# Mutating an antibody Fv against a Streptomycetaceae SCP2 domain-containing protein

The target is an SCP2 domain-containing protein from Streptomycetaceae: MTVDHRTLFGALLADDDFTARLKDRGLSLYFVPPEPGAAVFVSSDGVAAGEPPFPPTLRFEMGQDTAHEIWSGRLPLMNAVVERRLAIKGPVGRVRQLADLLPAVCATYAELSARPRS

Starting Fv, with VH and VL each numbered sequentially: VH: QVQLVQSGAEVKKPGASVKVSCKAFGYTFIDIFMHWVRQAPGQGLEWVGWIYLLNGKTNYAQKFQGRVTMTRDTSISTAYMELSRLRSDDTAVYYCARPDPVYYRPRTMAYWGQGTMVTVSS VL: DIQMTQSPSSVSASVGDRVTIACRASQSIGTRLNWYQQRPGKAPQLLIYAASRLQSGVPSRFSGSGSGTDFTLTINSLQPEDFATYYCQQKYSSPLTFGGGTKLEIK

Modelled complex:
């Protein structure tokens, strides 16, 4: 079962530690799939569908299959960039700040993906 | 549009348990948080905890840890809060509250149930 | 736990007045603060989130400001429906905590 970014980061934001790390770093994420109207904005305040309420610090362009592989832990983030399956726009230092959060994101993705659909 | 309807008032003796329900209307009961907040008569608001409705994970204020259990039944769009070993100082109105499902801010309680009065007296 | 202190505990005002309610956090919470209105006998209603952003449907006479530890709710040109109790709530960390409330009464 595939979990979308709204559900994934909505669950992560209930974790005080994850939320504090986004907040303290001023980190905001914008996930833009090829499908129109499916973009998701994430900040320490919440998750919004569509147009971001303020400029994101990092923009991620990737398809659903690539996102699934990354969050499943089967595709390292930088491998996806090298293979041109993921485009990241934003400062390199911000990417590294996100990278050390990936274990928590992948663990949450695994938990959510184990649930029956609907 | 979004509406939360809670079960009716309860009168309990010390040492008993109470289970309050909160039924959601006007949208699908899905991957969001439900908060429970109580208010003793003439007093302020006190957060009891939350439940993540998709997977049933909970987070309780330490004051209630070991006495509160939050559950849900997604098939009937209903969340529950059970408080055990009741004391007179548990007398309060108990509210369920949730974030806006469109602009999901998990720690912001945009919609509230009408409240359930729980009275604990001997 | 983060303690939230509201002042005053009550205030008397007339329709048309400007009223200011203060909320102080026991530690810095950035802008992680909500304001709620509770009319007598009713459930609370969200007014302001992220310290200063109005919830949809809330009249523009309500405004919020502040960051860090000191926050203010301002009501311009009070209306009869504004006589209620107001609560701040921090959303920085669990447990989520509320101020003690400020009761706004008709003069």

None of these antibodies has been made or assayed, so every structure and binding effect is a prediction.

## VH P106->K and VH R107->S

This CDR-H3 double mutant outperforms the starting Fv in silico and becomes the parent sequence. VH K106 keeps proline's contact with target L13 and adds hydrogen bonds to the L13 backbone and T19. VH S107 only grazes target D45, giving up arginine's salt bridge to D16 and its bonds to the L13 and A14 backbones.

The pose shifts, bringing VH F33 against target L13 and VH Y52 against target G10, with a new hydrogen bond to A11. Some contacts disappear, including the salt bridge from VL K91 to target D45. The new seating may explain the gain, but neither mutation can be credited alone.

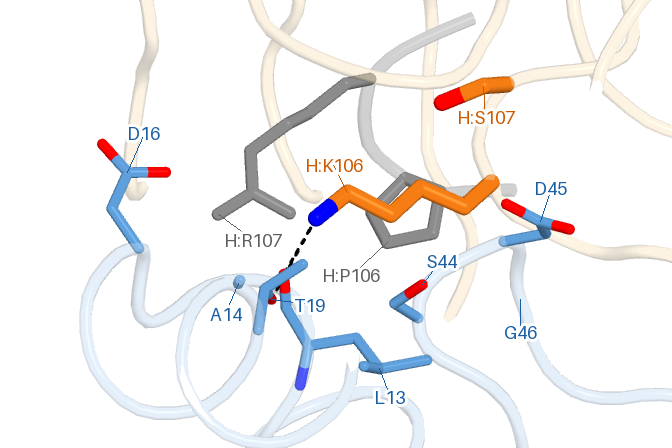
VH P106->K and R107->S near target L13, A14, D16, T19 and D45, with old side chains gray, new ones orange and target residues blue. These views use one predicted model apiece and draw its polar contacts as dashes; the description keeps to bonds found in a majority of the models.

## VH Y52->F

Predicted affinity is essentially unchanged by VH Y52->F, so tyrosine stays. Both rings lie against the target helix at G10, A11 and A14, but phenylalanine loses the hydrogen bond to the A11 backbone. That suggests the hydroxyl adds little at this CDR-H2 position.

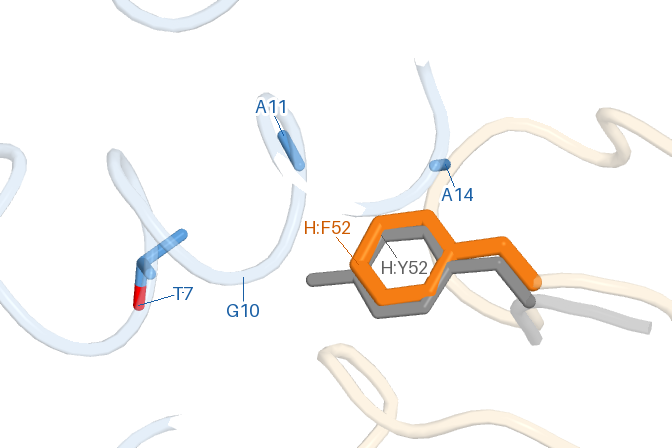
VH Y52->F beside target G10, A11 and A14.

## VL R53->L

The VL R53->L mutant performs like the parent sequence in silico and is not kept. This CDR-L2 arginine hydrogen-bonds to the backbone of target P53, whereas leucine makes no lasting contact. The bond appears dispensable, perhaps because water can replace it.

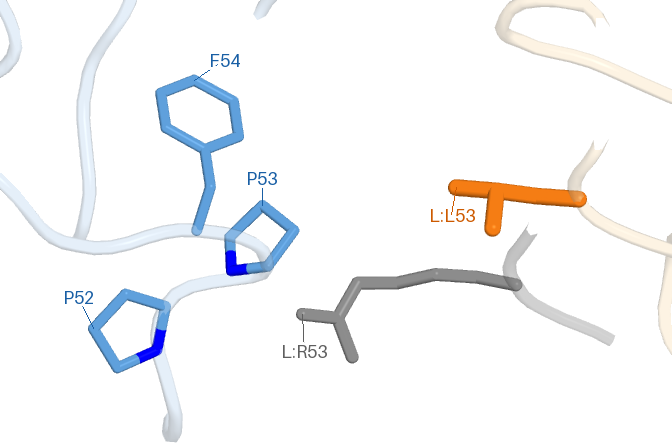
VL R53->L near target P52, P53 and F54.

## VH Y52->T and VH V102->F

Together, these mutations are expected to reduce affinity sharply, and both are dropped. In the parent sequence, VH Y52 covers target G10, A11 and A14, while VH V102 in CDR-H3 just brushes target A48 and A49. The mutant cannot be placed reliably, so its contacts are unknown. Threonine may be too small to replace the ring, or phenylalanine may crowd the target strand.

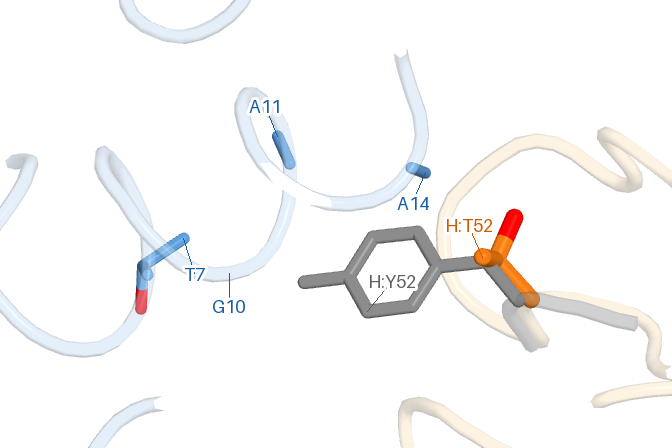
VH Y52->T, overlaid on the parent pose, with target G10, A11 and A14.

## VH F33->M and VH Y52->K

This pair is predicted to bind far more weakly and is discarded. It removes two rings from the target helix: VH F33 in CDR-H1, which rests on target L13 and A14, and VH Y52 nearby. No dependable binding mode emerges. Flexible side chains, one of them charged, plausibly suit this nonpolar patch poorly, though their effects cannot be separated.

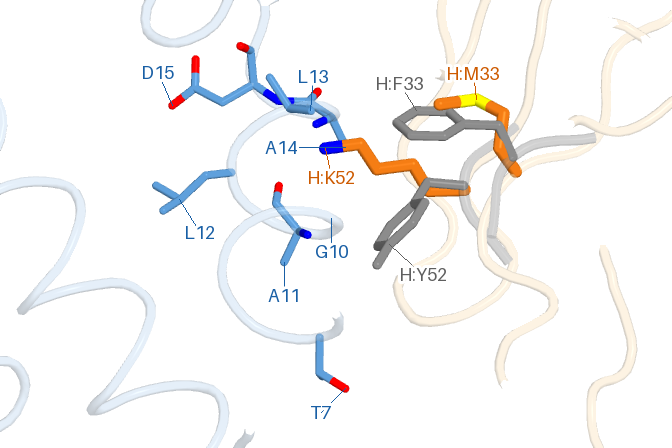
VH F33->M and Y52->K, superimposed on the parent pose, near target G10, A11, L13 and A14.

## VL K91->Y

With VL K91->Y in CDR-L3, the Fv is predicted to bind much more tightly, making this the new parent sequence. Since the pose shift, the lysine has had only marginal contact with target D45. Tyrosine sits against that residue. A likely explanation is that the ring fills space while sparing the cost of burying a poorly paired charge.

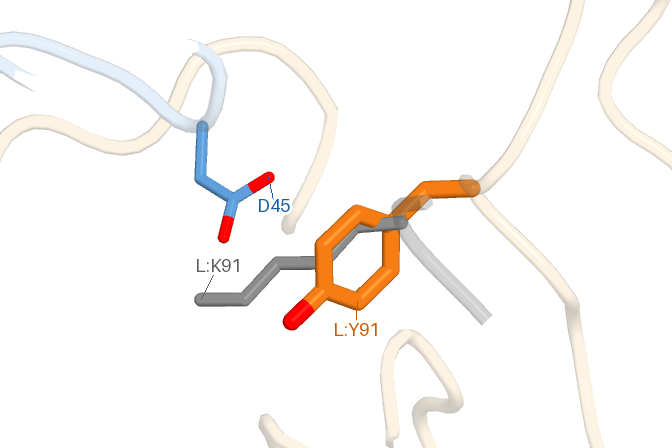
VL K91->Y next to target D45.

## VH K106->R and VL R32->E

The combination underperforms badly in silico and is not carried forward. VH R106 retains lysine's hydrogen bonds to the backbones of target L13 and D45, and also touches T19. In CDR-L1, VL E32 forms a salt bridge with target K23, but sacrifices arginine's salt bridge to D45 and hydrogen bond to S44.

VH R105 picks up a salt bridge to target D45 without rescuing the mutant. Placing an acid near D45 may be the problem, although the pair does not isolate it.

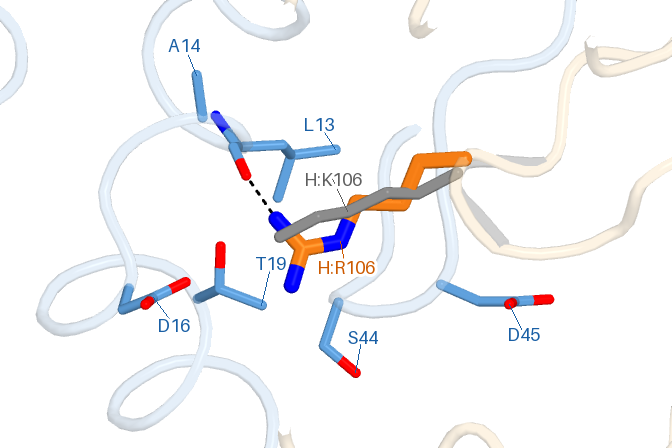
VH K106->R among target L13, T19 and D45.

## VH D31->T

Weaker binding is predicted for VH D31->T, so CDR-H1 keeps its aspartate. VH D31 lies against target T7 and hydrogen-bonds to it, while threonine hardly reaches it. A backbone bond between VH V102 and target A49 also disappears, suggesting that the aspartate helps seat more than its own loop.

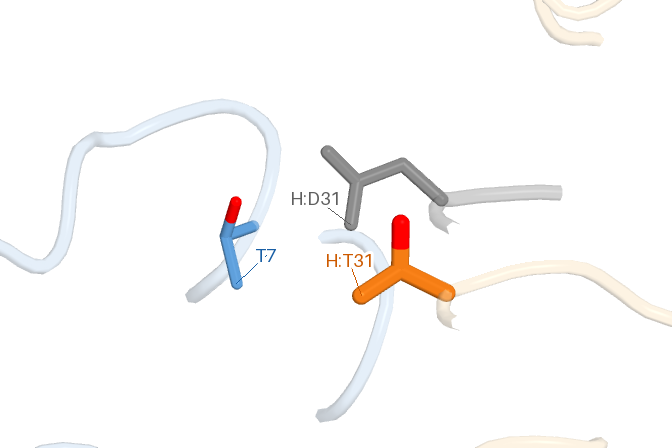
VH D31->T beside target T7.

## VH F33->P and VH L54->F

A large drop in affinity is expected from these two mutations, which are rejected. They replace the VH F33 ring on target L13 and A14, and the CDR-H2 leucine that contacts target L112 and bonds through its backbone to R115. The mutant's placement is too uncertain to interpret. Proline could distort CDR-H1, or phenylalanine could be too bulky for leucine's site.

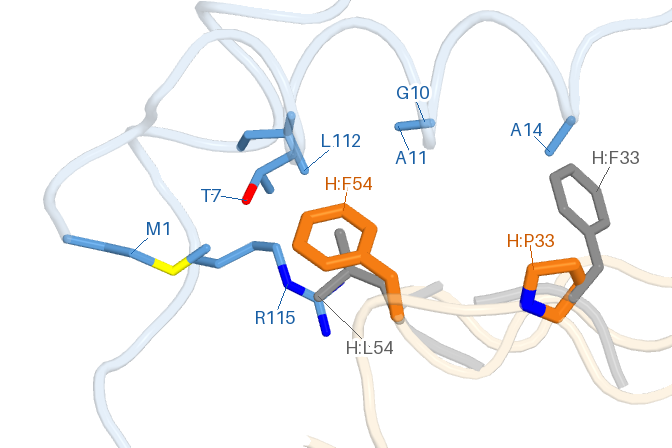
VH F33->P and L54->F, laid over the parent pose, with target A14, L112 and R115.

## VH P101->V

In silico, VH P101->V makes no appreciable difference, and proline remains. Valine only skims target R6, losing proline's backbone hydrogen bond to it, and the bond from VH V102 to target A49 goes too. Neither CDR-H3 bond seems essential, so losing the latter probably does not by itself explain the VH D31->T result.

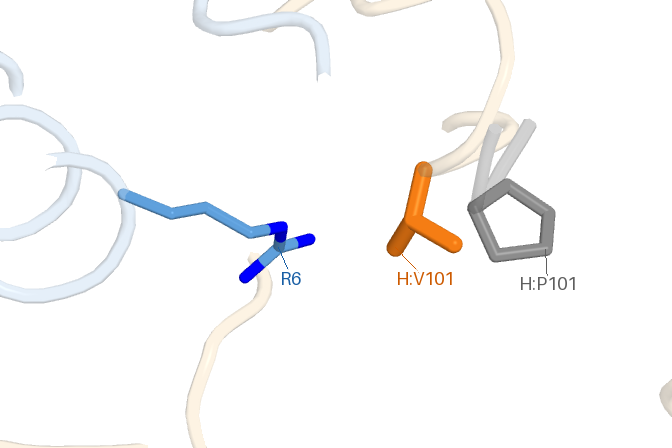
VH P101->V near target R6.

## VH W50->I and VL Y91->R

This mutant greatly underperforms the parent sequence in silico and is set aside. It removes the CDR-H2 tryptophan from target A14 and the CDR-L3 tyrosine from target D45, and yields no trustworthy complex. Either loss could matter, though the result fits the earlier preference for tyrosine over a basic residue at VL 91.

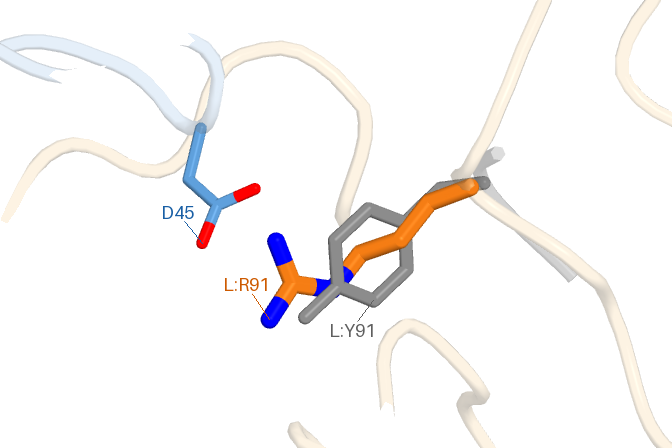
VL Y91->R with target D45.

## VH L54->Y and VL Y92->W

Enlarging both residues is predicted to weaken binding substantially, so neither mutation is kept. VH Y54 touches target T7 and L112 but loses leucine's backbone bond to R115. In CDR-L3, VL W92 preserves tyrosine's packing and backbone bond with target K23.

Elsewhere, VH V102 and Y104 lose their backbone pairing with target A49 and V47, and VL R32 no longer rests against target K23. The extra bulk may pry CDR-H3 away from the target strand.

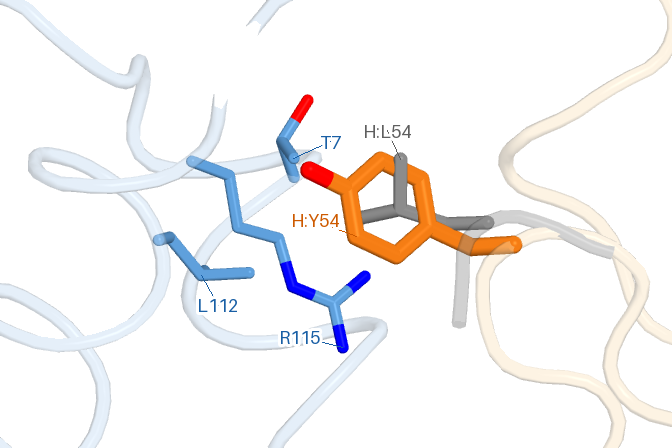
VH L54->Y near target T7, L112 and R115.

## VH F29->Y and VH R105->L

These mutations are expected to enhance affinity, and both enter the parent sequence. In CDR-H1, VH Y29 leans on target R6, where phenylalanine had no stable contact. In CDR-H3, VH L105 meets target D45, replacing arginine's contact with target P53.

VH D31 also gains a backbone bond to target R6. Meanwhile, VH Y104 loses its contact with target G46, and VL R32 loses those with target K23 and S44. Better packing around target R6 and D45 may outweigh these losses, but each mutation's share is unknown.

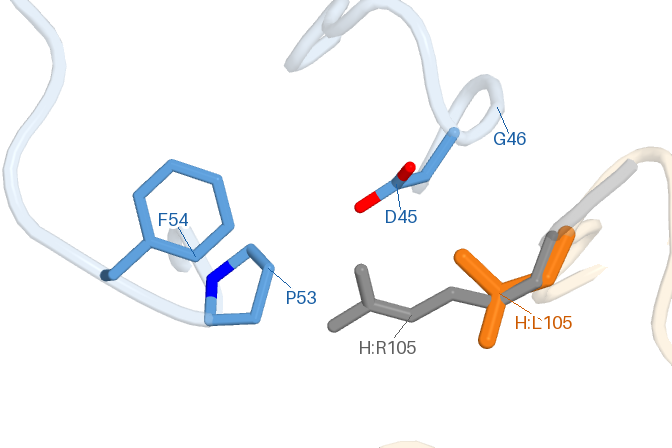
VH R105->L beside target D45, G46 and P53.

## VL R53->T

VL R53->T leaves predicted binding about level and is not adopted. Like leucine earlier, threonine gives up the hydrogen bond to the target P53 backbone and finds no other partner. This again suggests that the position contributes little.

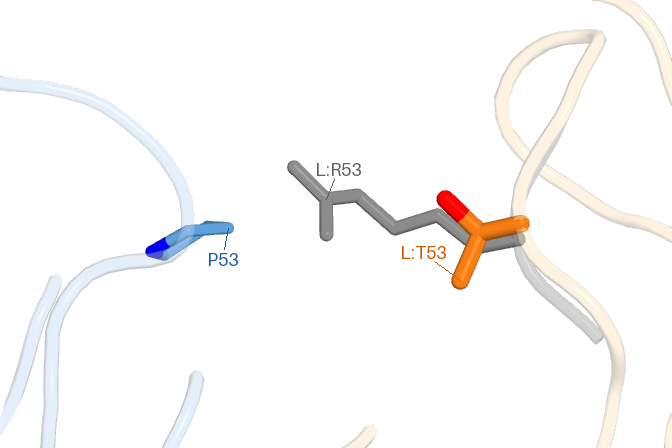
VL R53->T near target P53.

## VH I32->V and VH F33->W

This CDR-H1 pair roughly matches the parent sequence in silico, so nothing is carried forward. Valine loses isoleucine's faint contact with target R6. Tryptophan covers target G10 and L13, where phenylalanine covers L13 and A14. Another aromatic ring can apparently serve on this helix, at least alongside the smaller neighbor.

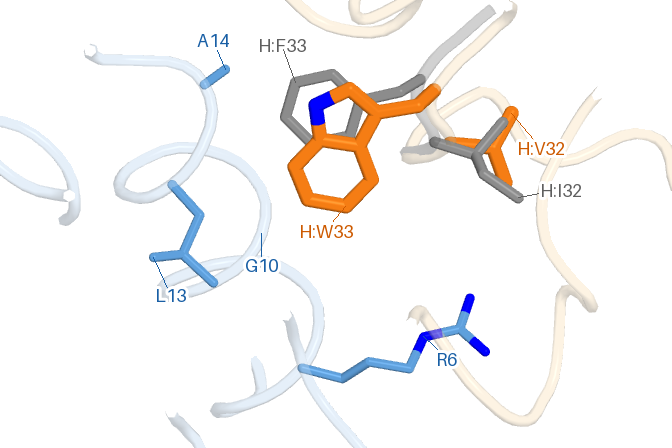
VH I32->V and F33->W with target R6, G10, L13 and A14.

## VH Y103->V

No clear affinity change is expected from VH Y103->V, and CDR-H3 retains tyrosine. Valine loses the ring's contact with target A48, and VH P101 loses its bond to target R6. VH Y104 regains contact with target G46, which may compensate.

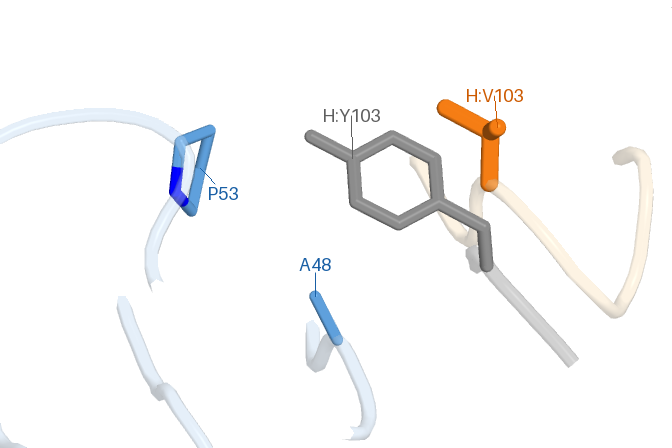
VH Y103->V near target A48 and P53.

## The final Fv and what the target wants

The best design carries VH F29->Y, R105->L, P106->K and R107->S, plus VL K91->Y. It is predicted to bind far more tightly than the starting Fv, with moderate confidence in the modelled interface.

Final sequence: VH: QVQLVQSGAEVKKPGASVKVSCKAFGYTYIDIFMHWVRQAPGQGLEWVGWIYLLNGKTNYAQKFQGRVTMTRDTSISTAYMELSRLRSDDTAVYYCARPDPVYYLKSTMAYWGQGTMVTVSS VL: DIQMTQSPSSVSASVGDRVTIACRASQSIGTRLNWYQQRPGKAPQLLIYAASRLQSGVPSRFSGSGSGTDFTLTINSLQPEDFATYYCQQYYSSPLTFGGGTKLEIK

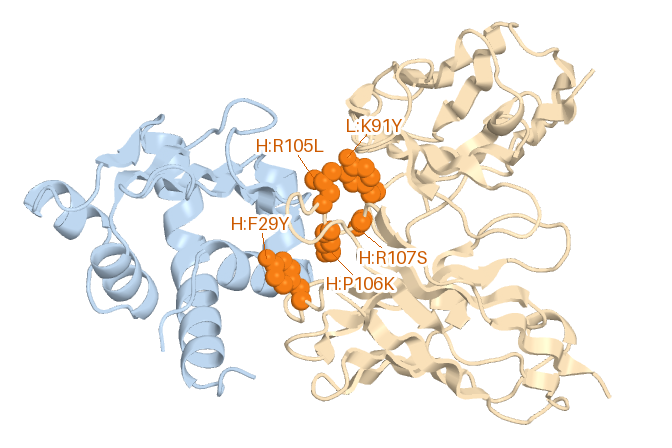
The whole final complex, with the target pale blue, the Fv pale orange and side chains that differ from the start as orange spheres.

The predictions favor aromatic cover over target G10, A11, L13 and A14, supplied by VH F33, W50 and Y52. Ring-for-ring swaps at VH 33 and 52 are tolerated. Every mutant that removes one of these three rings fares much worse, although each carries a second mutation.

Around target D45, the favored arrangement is tyrosine at VL 91, the clearest single gain, with leucine at VH 105 and a salt bridge from VL R32. VH K106 links the backbones of target L13 and D45, while VH Y104 pairs with the target strand at V47. At target R6 and T7, the models favor aspartate at VH 31, accompanied by VH Y29.

VL 53, VH 101 and VH 103 tolerate the substitutions tried. The predictions argue against a basic residue at VL 91 and, on the less direct evidence of double mutants, against an acid at VL 32 or an aromatic at VH 54.